The target is a pentapeptide repeat-containing protein from Vibrionaceae.

Target sequence: MKTLTQLELNVILDQHKRWLANQGGSRAVLSHTDLRHLDLSGVDLRRANLIRANLSGAQLSYADMSDADVTYANFHRATLNNARFRDADLRNADMSEAKMLNVDFYRADLYRTNFTDAQLSEGAFEKPLISDTIITLRDASQPQCVRT

Starting minibinder: DEDKAELAKLGITEEELAALAKKDAKPSGKLTIENIKKVVKSPKARKALAEKKSRHKLLFAVKRYVRRKQQ

Predicted complex (target, then binder):
Amino acid sequence: MKTLTQLELNVILDQHKRWLANQGGSRAVLSHTDLRHLDLSGVDLRRANLIRANLSGAQLSYADMSDADVTYANFHRATLNNARFRDADLRNADMSEAKMLNVDFYRADLYRTNFTDAQLSEGAFEKPLISDTIITLRDASQPQCVRT
Amino acid sequence: DEDKAELAKLGITEEELAALAKKDAKPSGKLTIENIKKVVKSPKARKALAEKKSRHKLLFAVKRYVRRKQQ
Repeated sequence: MKTLTQLELNVILDQHKRWLANQGGSRAVLSHTDLRHLDLSGVDLRRANLIRANLSGAQLSYADMSDADVTYANFHRATLNNARFRDADLRNADMSEAKMLNVDFYRADLYRTNFTDAQLSEGAFEKPLISDTIITLRDASQPQCVRT
Repeated sequence: DEDKAELAKLGITEEELAALAKKDAKPSGKLTIENIKKVVKSPKARKALAEKKSRHKLLFAVKRYVRRKQQ
């Protein structure tokens, strides 16, 4: 697994931003990459490759991962508040213990996505594509967790 | 794999998938139900793309397959 520094990540993200704008650059390929504890707040990762990326403990508030491939990615204890996963492929991703308030899952594929002990907003699963998700809900005395 | 088998059952050809992969690789070429409909010719595949229950599942299967070939 390749490990990146924040500076190396920022170069990849800049190239991706240019690619999205059709101004050269390259699509972000962060598959099998160790991104633990890095800051990805507010980054534009639309259509990026995040297959099996390790984002455990990463800061991803307001990040846009719409239409990204996030299959098998590890978001354990990541901060994802206000992140977007519209049309994203989260099959087999680990979202356990993540902070996920106000996350947009519109048409996301959540087949076998692990949300154990995640902090979720009410209605988080109203519009995902697939309801066959592995979810362990916290008991009723805890902040929001949603069953599918 | 499972996606390859599903796409083959629907009569989607490797040539059609290659064309979709080429489209997906471009920034302007986001795969949608509509632009997949313009490429695939099989009656089974076109039926699946028309049906609310199956079209997004098929879209994801196509996206997974073509993106894996780009790695």

All structures and effects on binding described here are computed, and none has been tested by experiment.

## Variant 1: Phe60Arg

Phe60, in the binder's helix 5, rests against target Asp87, Ala88, Asp89 and Asp109. By the model's reckoning, the Phe60Arg variant is a far weaker binder than the starting design, which is retained. The arginine forms a salt bridge with Asp109, but in this design that apparently cannot make up for the ring's packing.

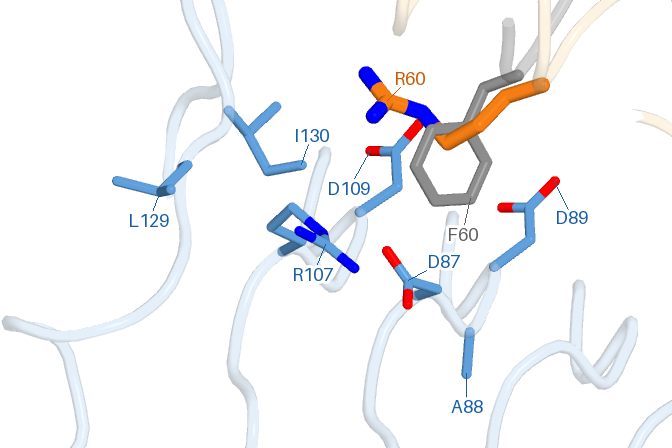
Phe60Arg, with the old side chain in gray, the new one in orange, and target residues including Asp87, Asp89 and Asp109 in blue. Only one of the repeated predictions is pictured each time, with dashes for its possible hydrogen bonds; some don't hold up in repeat predictions, and the text doesn't count them.

## Variant 2: Phe60Glu

Phe60Glu replaces the same ring with an acid. This form of the binder is predicted to grip the target far less tightly and is dropped. The model finds no reliable placement for it, plausibly because the target's aspartates repel the new carboxylate.

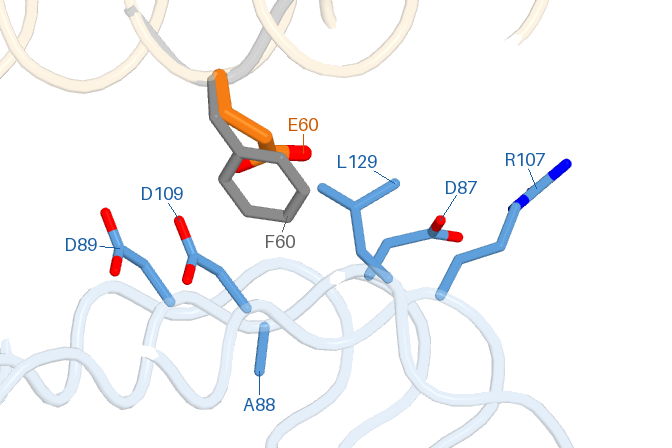
Phe60Glu laid onto the earlier design's pose, beside target Asp87, Asp89 and Asp109.

## Variant 3: Lys26Arg, Lys57Leu, Gln71Glu

Binder Lys26 makes a backbone hydrogen bond to target Arg47, Lys57 has no steady partner, and the terminal Gln71 grazes target Asn49 and Ile51. Following Lys26Arg, Lys57Leu and Gln71Glu, the binder is expected to bind more weakly, so the starting design stays.

Arg26 keeps the backbone bond, Leu57 brushes target Arg138, and Glu71 hydrogen-bonds to Asn49. These contacts do not explain the decline, and no single mutation can be blamed.

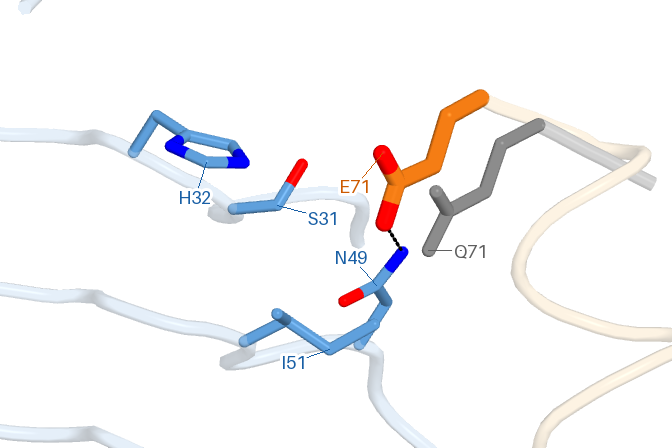
Gln71Glu, with target Ser31, His32, Asn49 and Ile51.

## Variant 4: Lys63Glu

Lys63, in binder helix 5, forms a salt bridge with target Asp67 and a hydrogen bond to the backbone of target Asp87. Built from the starting design, the Lys63Glu variant is predicted to be much the weaker binder and is set aside. It has no dependable bound structure. Reversing the charge probably turns the attraction to Asp67 into repulsion.

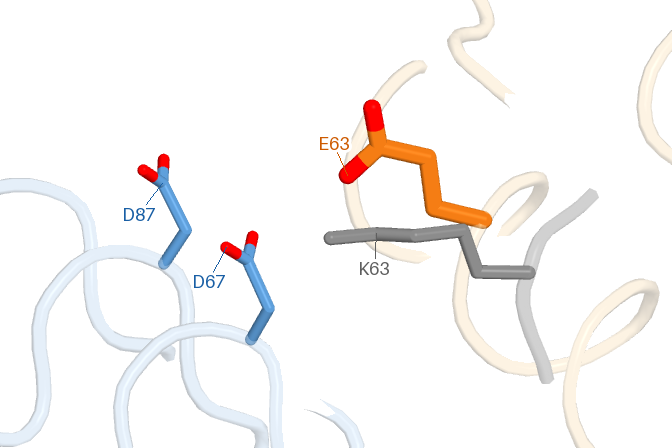
Lys63Glu, with target Asp67 and Asp87.

## Variant 5: Leu58Ile, Phe60Leu, Gln71Trp

Binder Leu58, in helix 5, has no steady target contact, Phe60 lies on the target's aspartate patch, and Gln71 lightly touches target Asn49 and Ile51. When Leu58Ile, Phe60Leu and Gln71Trp are modeled together, the complex is stabilized. This becomes the best design so far, and all three mutations carry forward.

Ile58 still has no steady contact, and Leu60 only skims target Asp87, Arg107 and Asp109. Trp71, however, lies against target Arg27, Asn49, Ile51 and Asp69. Elsewhere, binder Lys57 settles against target Ile130, and binder Arg68 comes near the like-charged target Arg91. The broad indole ring is a plausible source of the gain, though this variant cannot separate the mutations.

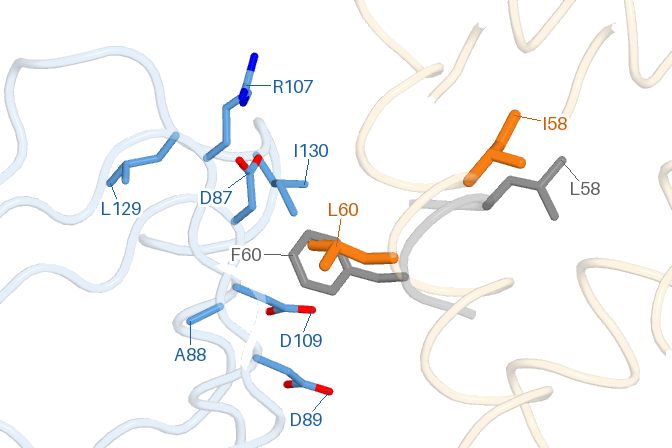
Phe60Leu and Leu58Ile, with target residues including Asp87, Arg107 and Asp109.

## Variant 6: Ala25Ser, Lys63Phe, Arg68Asn

Binder Ala25, in helix 2, grazes target Trp19 and Arg27, while Lys63 pairs with target Asp67. Binder Arg68 forms salt bridges with target Asp69 and Asp89 and a hydrogen bond with target Thr71. By the model's reckoning, the variant with Ala25Ser, Lys63Phe and Arg68Asn is a far weaker binder than the best design so far, and it is discarded.

No trustworthy pose emerges. Removing positive charges that face aspartates is a likely cause, although each mutation's share is unknown.

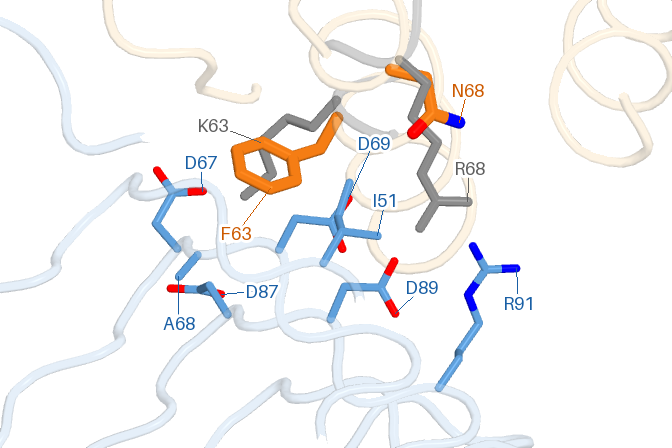
Arg68Asn and Lys63Phe laid onto the earlier design's pose, near target Asp67, Asp69 and Asp89.

## Variant 7: Trp71Ile

Trp71Ile puts a smaller, branched side chain in place of the ring that covers target Arg27, Asn49, Ile51 and Asp69. This form is computed to grip the target far less tightly, so Trp71 stays.

Ile71 makes only glancing contact with Asn49 and Ile51. Binder Lys57 also loses target Ile130, and binder Arg68 loses its bond to target Thr71. This single change shows the value of the tryptophan in this design. Hydrophobicity alone seems insufficient, and a large flat surface may also help seat helix 5.

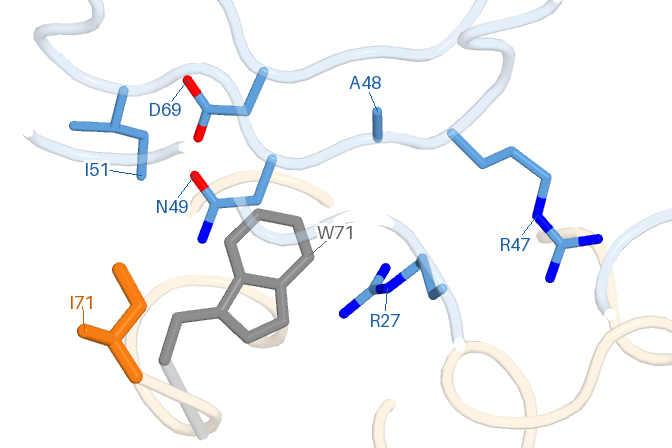
Trp71Ile, with target residues including Arg27, Asn49, Ile51 and Asp69.

## Variant 8: Arg68Tyr

Arg68Tyr places a neutral aromatic where the binder's arginine reaches target Asp69, Thr71 and Asp89. Following this mutation, the binder is predicted to bind more weakly, and Arg68 is kept. Tyr68 finds no lasting partner, and binder Lys57 comes off target Ile130. The lost salt bridges probably outweigh any relief from repulsion by target Arg91.

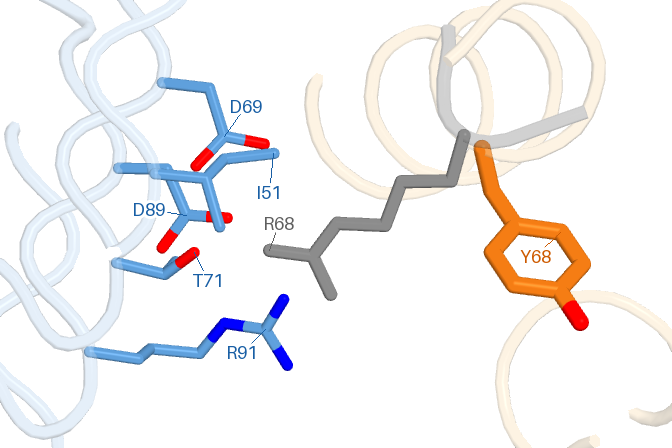
Arg68Tyr, with target Ile51, Asp69, Thr71, Asp89 and Arg91.

## Variant 9: Ala25Val, Lys26Leu, Pro27Glu

Binder Ala25 skims target Trp19 and Arg27. In the adjoining loop, Lys26 and Pro27 make backbone hydrogen bonds to target Arg47, and the proline nestles against target Trp19 and Asn22. Built from the best design so far, the variant with Ala25Val, Lys26Leu and Pro27Glu is expected to be a far weaker binder and is not kept.

The model cannot place it with confidence. Losing proline's packing and rigidity may unsettle the loop, but the other mutations could also be responsible.

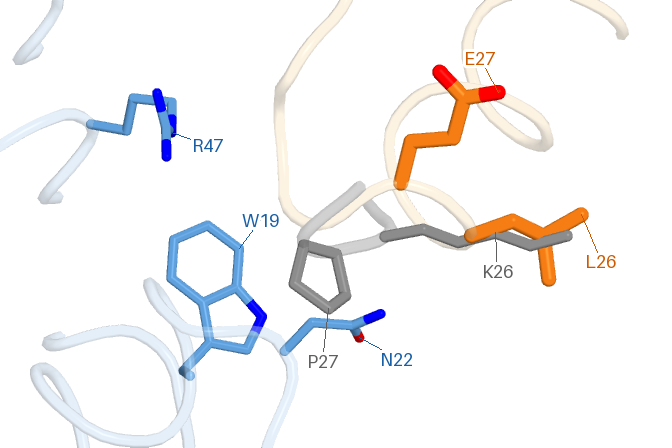
Pro27Glu and Lys26Leu, with target Trp19, Asn22 and Arg47.

## Variant 10: Lys57Arg

Binder Lys57 leans on target Ile130. When Lys57Arg is modeled, the stability of the complex is essentially unaffected, and the lysine is retained. Arg57 makes no steady target contact, which suggests that touching Ile130 contributes little.

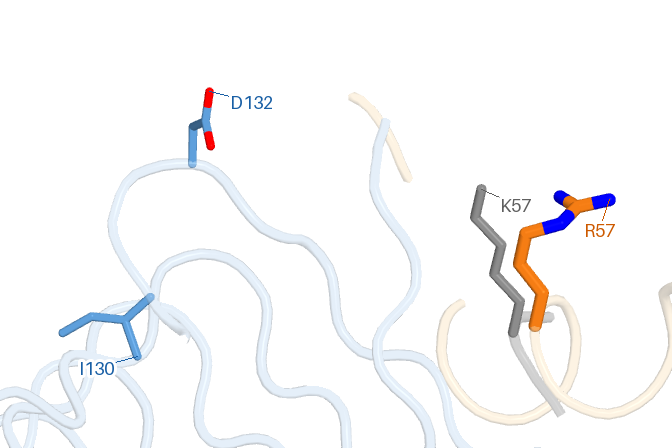
Lys57Arg, with target Ile130 and Asp132.

## Variant 11: Gly29Phe, Leu60Ile, Arg64Glu

The binder's loop residue Gly29 grazes target Arg47, and Leu60 skims target Asp87, Arg107 and Asp109. Binder Arg64 lies against target Asp89 and Arg91 and forms salt bridges with Asp89 and Asp109. By the model's reckoning, Gly29Phe, Leu60Ile and Arg64Glu together give a far weaker binder, which is dropped.

No reliable complex is found. Putting an acid at position 64, among aspartates, is the most obvious suspect, but its effect is not isolated.

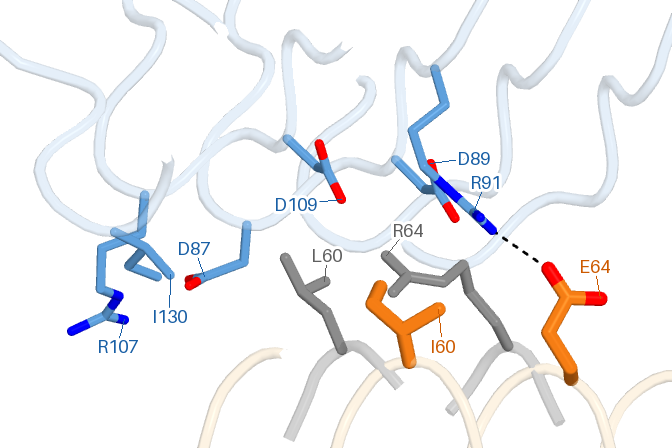
Arg64Glu and Leu60Ile, with target residues including Asp89, Arg91 and Asp109.

## Variant 12: Leu60Arg

Leu60Arg returns to arginine at position 60, now replacing a leucine in light contact with target Asp87, Arg107 and Asp109. This form is predicted to grip the target about as tightly as the best design so far, so Leu60 stays.

Arg60 rests on target Ile134, while binder Lys57 leaves target Ile130. The contrast with variant 1 shows that the starting point matters. There arginine displaced a well-packed ring, whereas here it has little packing to lose, and Trp71 may help hold the helix in place.

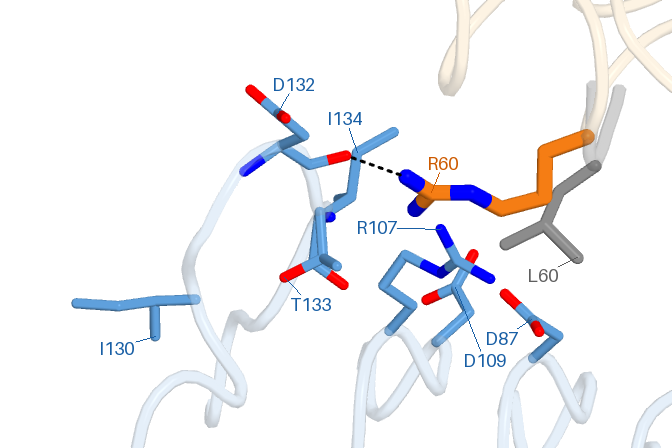
Leu60Arg, with target residues including Asp109, Ile130 and Ile134.

## Variant 13: Asp24Glu

Asp24, in binder helix 2, makes backbone hydrogen bonds to target Arg27 and Arg47 and a salt bridge with Arg27. Following Asp24Glu, the binder is predicted to bind more strongly, making this the best design so far.

Glu24 preserves those interactions and adds a salt bridge with Arg47. Its extra methylene probably lets the carboxylate reach both arginines without disturbing the backbone.

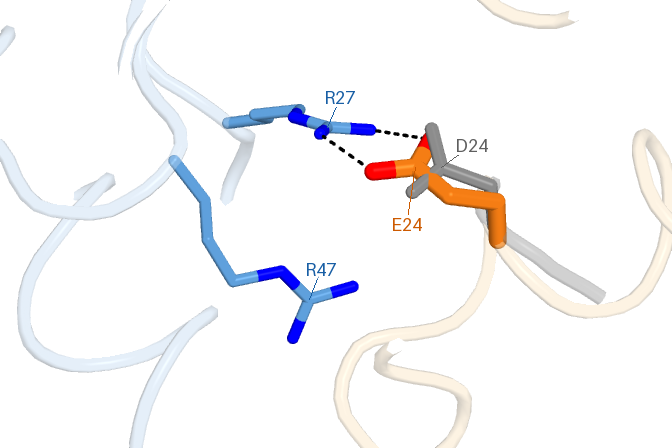
Asp24Glu, with target Arg27 and Arg47.

## Variant 14: Val40Phe

Val40 sits in a binder loop and has no steady contact with the target. Built from the best design so far, the Val40Phe variant is computed to be the stronger binder, and it takes over that place.

Phe40 has no steady target contact either, and binder Arg68 loses its salt bridge to target Asp89. The contacts do not explain the gain. An effect on the binder's own fold is possible but unproven.

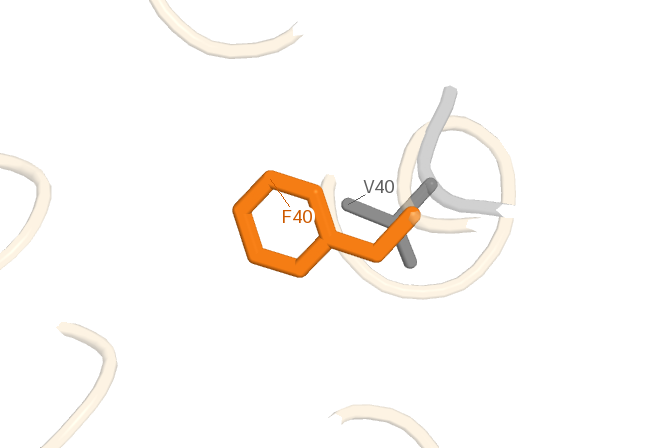
Val40Phe, with no target residue near enough to be drawn.

## Variant 15: Arg67Lys

Binder Arg67, in helix 5, forms a salt bridge with target Asp67 and hydrogen-bonds to its backbone, close to the like charges of target Arg27 and Arg47. When Arg67Lys is modeled, the complex is greatly destabilized, so the arginine remains.

The variant has no dependable pose even though its charge is unchanged. The site seems to need arginine's reach and its flat guanidinium group, which can engage side chain and backbone together.

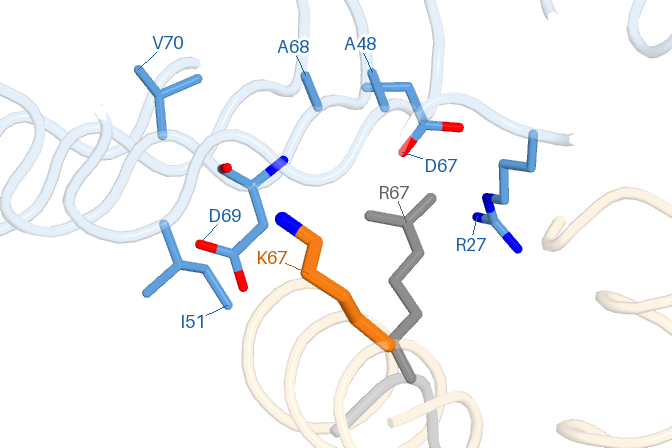
Arg67Lys laid onto the earlier design's pose, near target Arg27, Asp67 and Asp69.

## Variant 16: Arg64Lys

Binder Arg64 bridges target Asp89 and Asp109 while lying against target Arg91. By the model's reckoning, the Arg64Lys variant is a weaker binder than the best design so far, and it is not adopted.

Lys64 keeps Asp89 and turns toward target Asp69 and Thr71, forming a salt bridge and a hydrogen bond. It gives up Asp109 and the packing against Arg91, yet stays near that positive charge. Its new partners, which binder Arg68 already served, may be poor compensation.

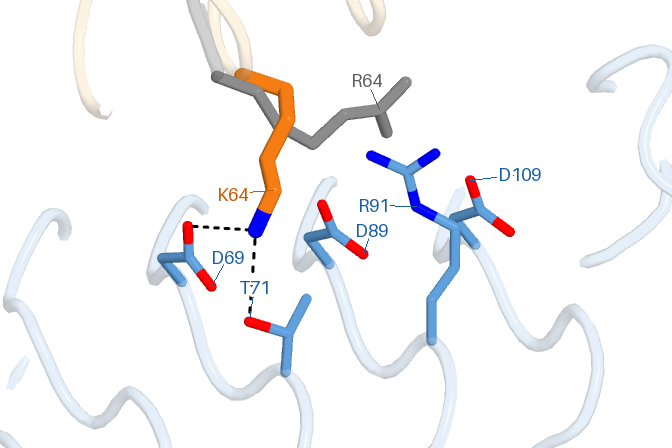
Arg64Lys, with target Asp69, Thr71, Asp89, Arg91 and Asp109.

## Variant 17: Lys57Asp, Arg67Lys, Trp71His

Lys57Asp, Arg67Lys and Trp71His alter the binder residues that meet target Ile130, Asp67 and the surface around Asn49 and Ile51, respectively. This form is expected to grip the target far less tightly and is discarded.

It cannot be placed reliably. Arg67Lys alone produced a similar result, so little can be inferred about the other mutations.

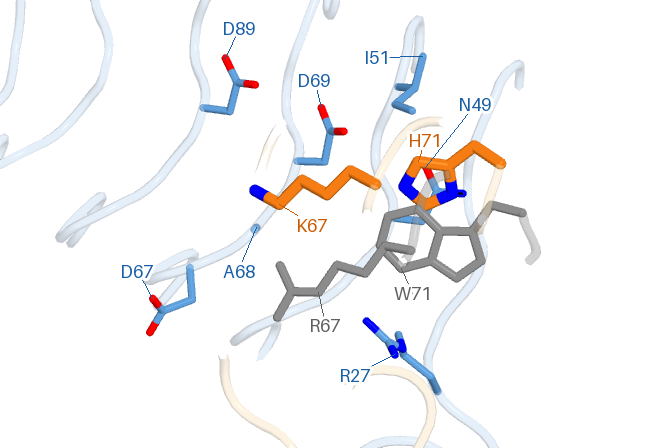
Arg67Lys and Trp71His, with target residues including Arg27, Asn49, Ile51 and Asp67.

## Variant 18: Ala25Trp, His56Gln, Lys63His

Binder Ala25 brushes target Trp19 and Arg27, His56 in helix 5 rests on target Arg107, and Lys63 pairs with target Asp67. Following Ala25Trp, His56Gln and Lys63His, the binder is predicted to bind far more weakly, and none of them is kept.

Again there is no convincing bound structure. A mostly neutral histidine would probably lose the salt bridge to Asp67, in keeping with the other replacements of Lys63, though the changes at positions 25 and 56 may contribute.

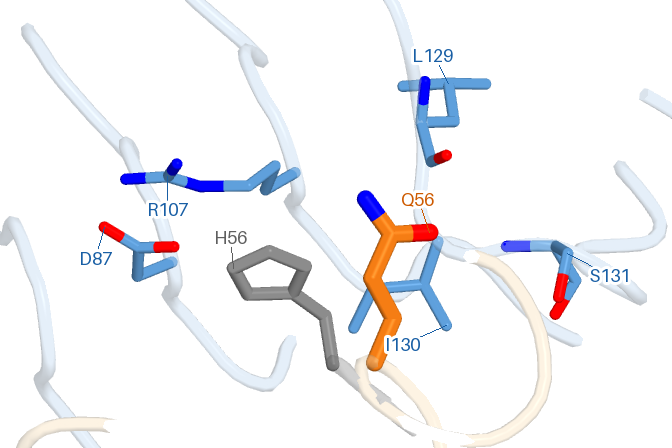
His56Gln laid onto the earlier design's pose, near target Asp87, Arg107 and Ile130.

## What the target wants from a binder

The best design overall is variant 14, which carries Asp24Glu, Val40Phe, Leu58Ile, Phe60Leu and Gln71Trp. It is predicted to bind far better than the starting design, and its interface is modeled with confidence.

Final sequence: DEDKAELAKLGITEEELAALAKKEAKPSGKLTIENIKKVFKSPKARKALAEKKSRHKILLAVKRYVRRKQW

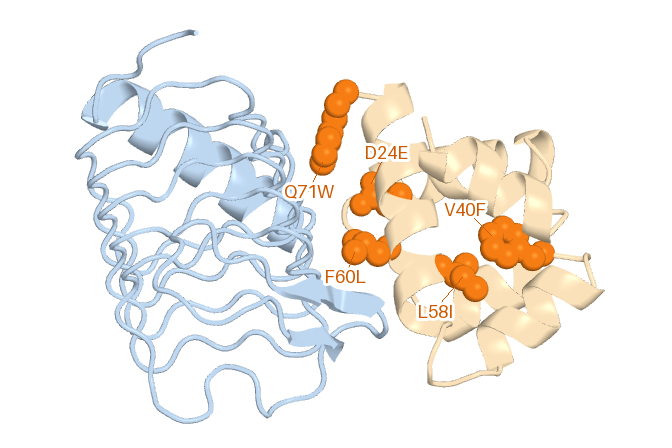
The final complex, with the target in pale blue, the binder in pale orange, and side chains that differ from the start as orange spheres.

The predictions favor a positively charged face on helix 5, set against the target's aspartates. Binder Lys63 and Arg67 meet target Asp67, binder Arg64 meets target Asp89 and Asp109, and binder Arg68 meets target Asp69 and Thr71. Shape matters as well as charge, since arginine is preferred to lysine at position 64 and especially at 67.

They also favor a broad aromatic at binder position 71, where tryptophan covers the target around Asn49 and Ile51, and the longer acid, glutamate, at position 24, facing target Arg27 and Arg47. The nearby binder loop holds Arg47 through backbone bonds and sets Pro27 against target Trp19, although its residues were never varied singly. Phenylalanine is favored at position 40 for reasons the contacts do not reveal.

Binder positions 57 and 60 tolerate arginine in a design carrying Trp71, without gaining from it. The changes to avoid, on these predictions, are placing acids opposite the target's aspartates, removing the positive charges that pair with them, and trading the terminal tryptophan for a smaller aliphatic side chain.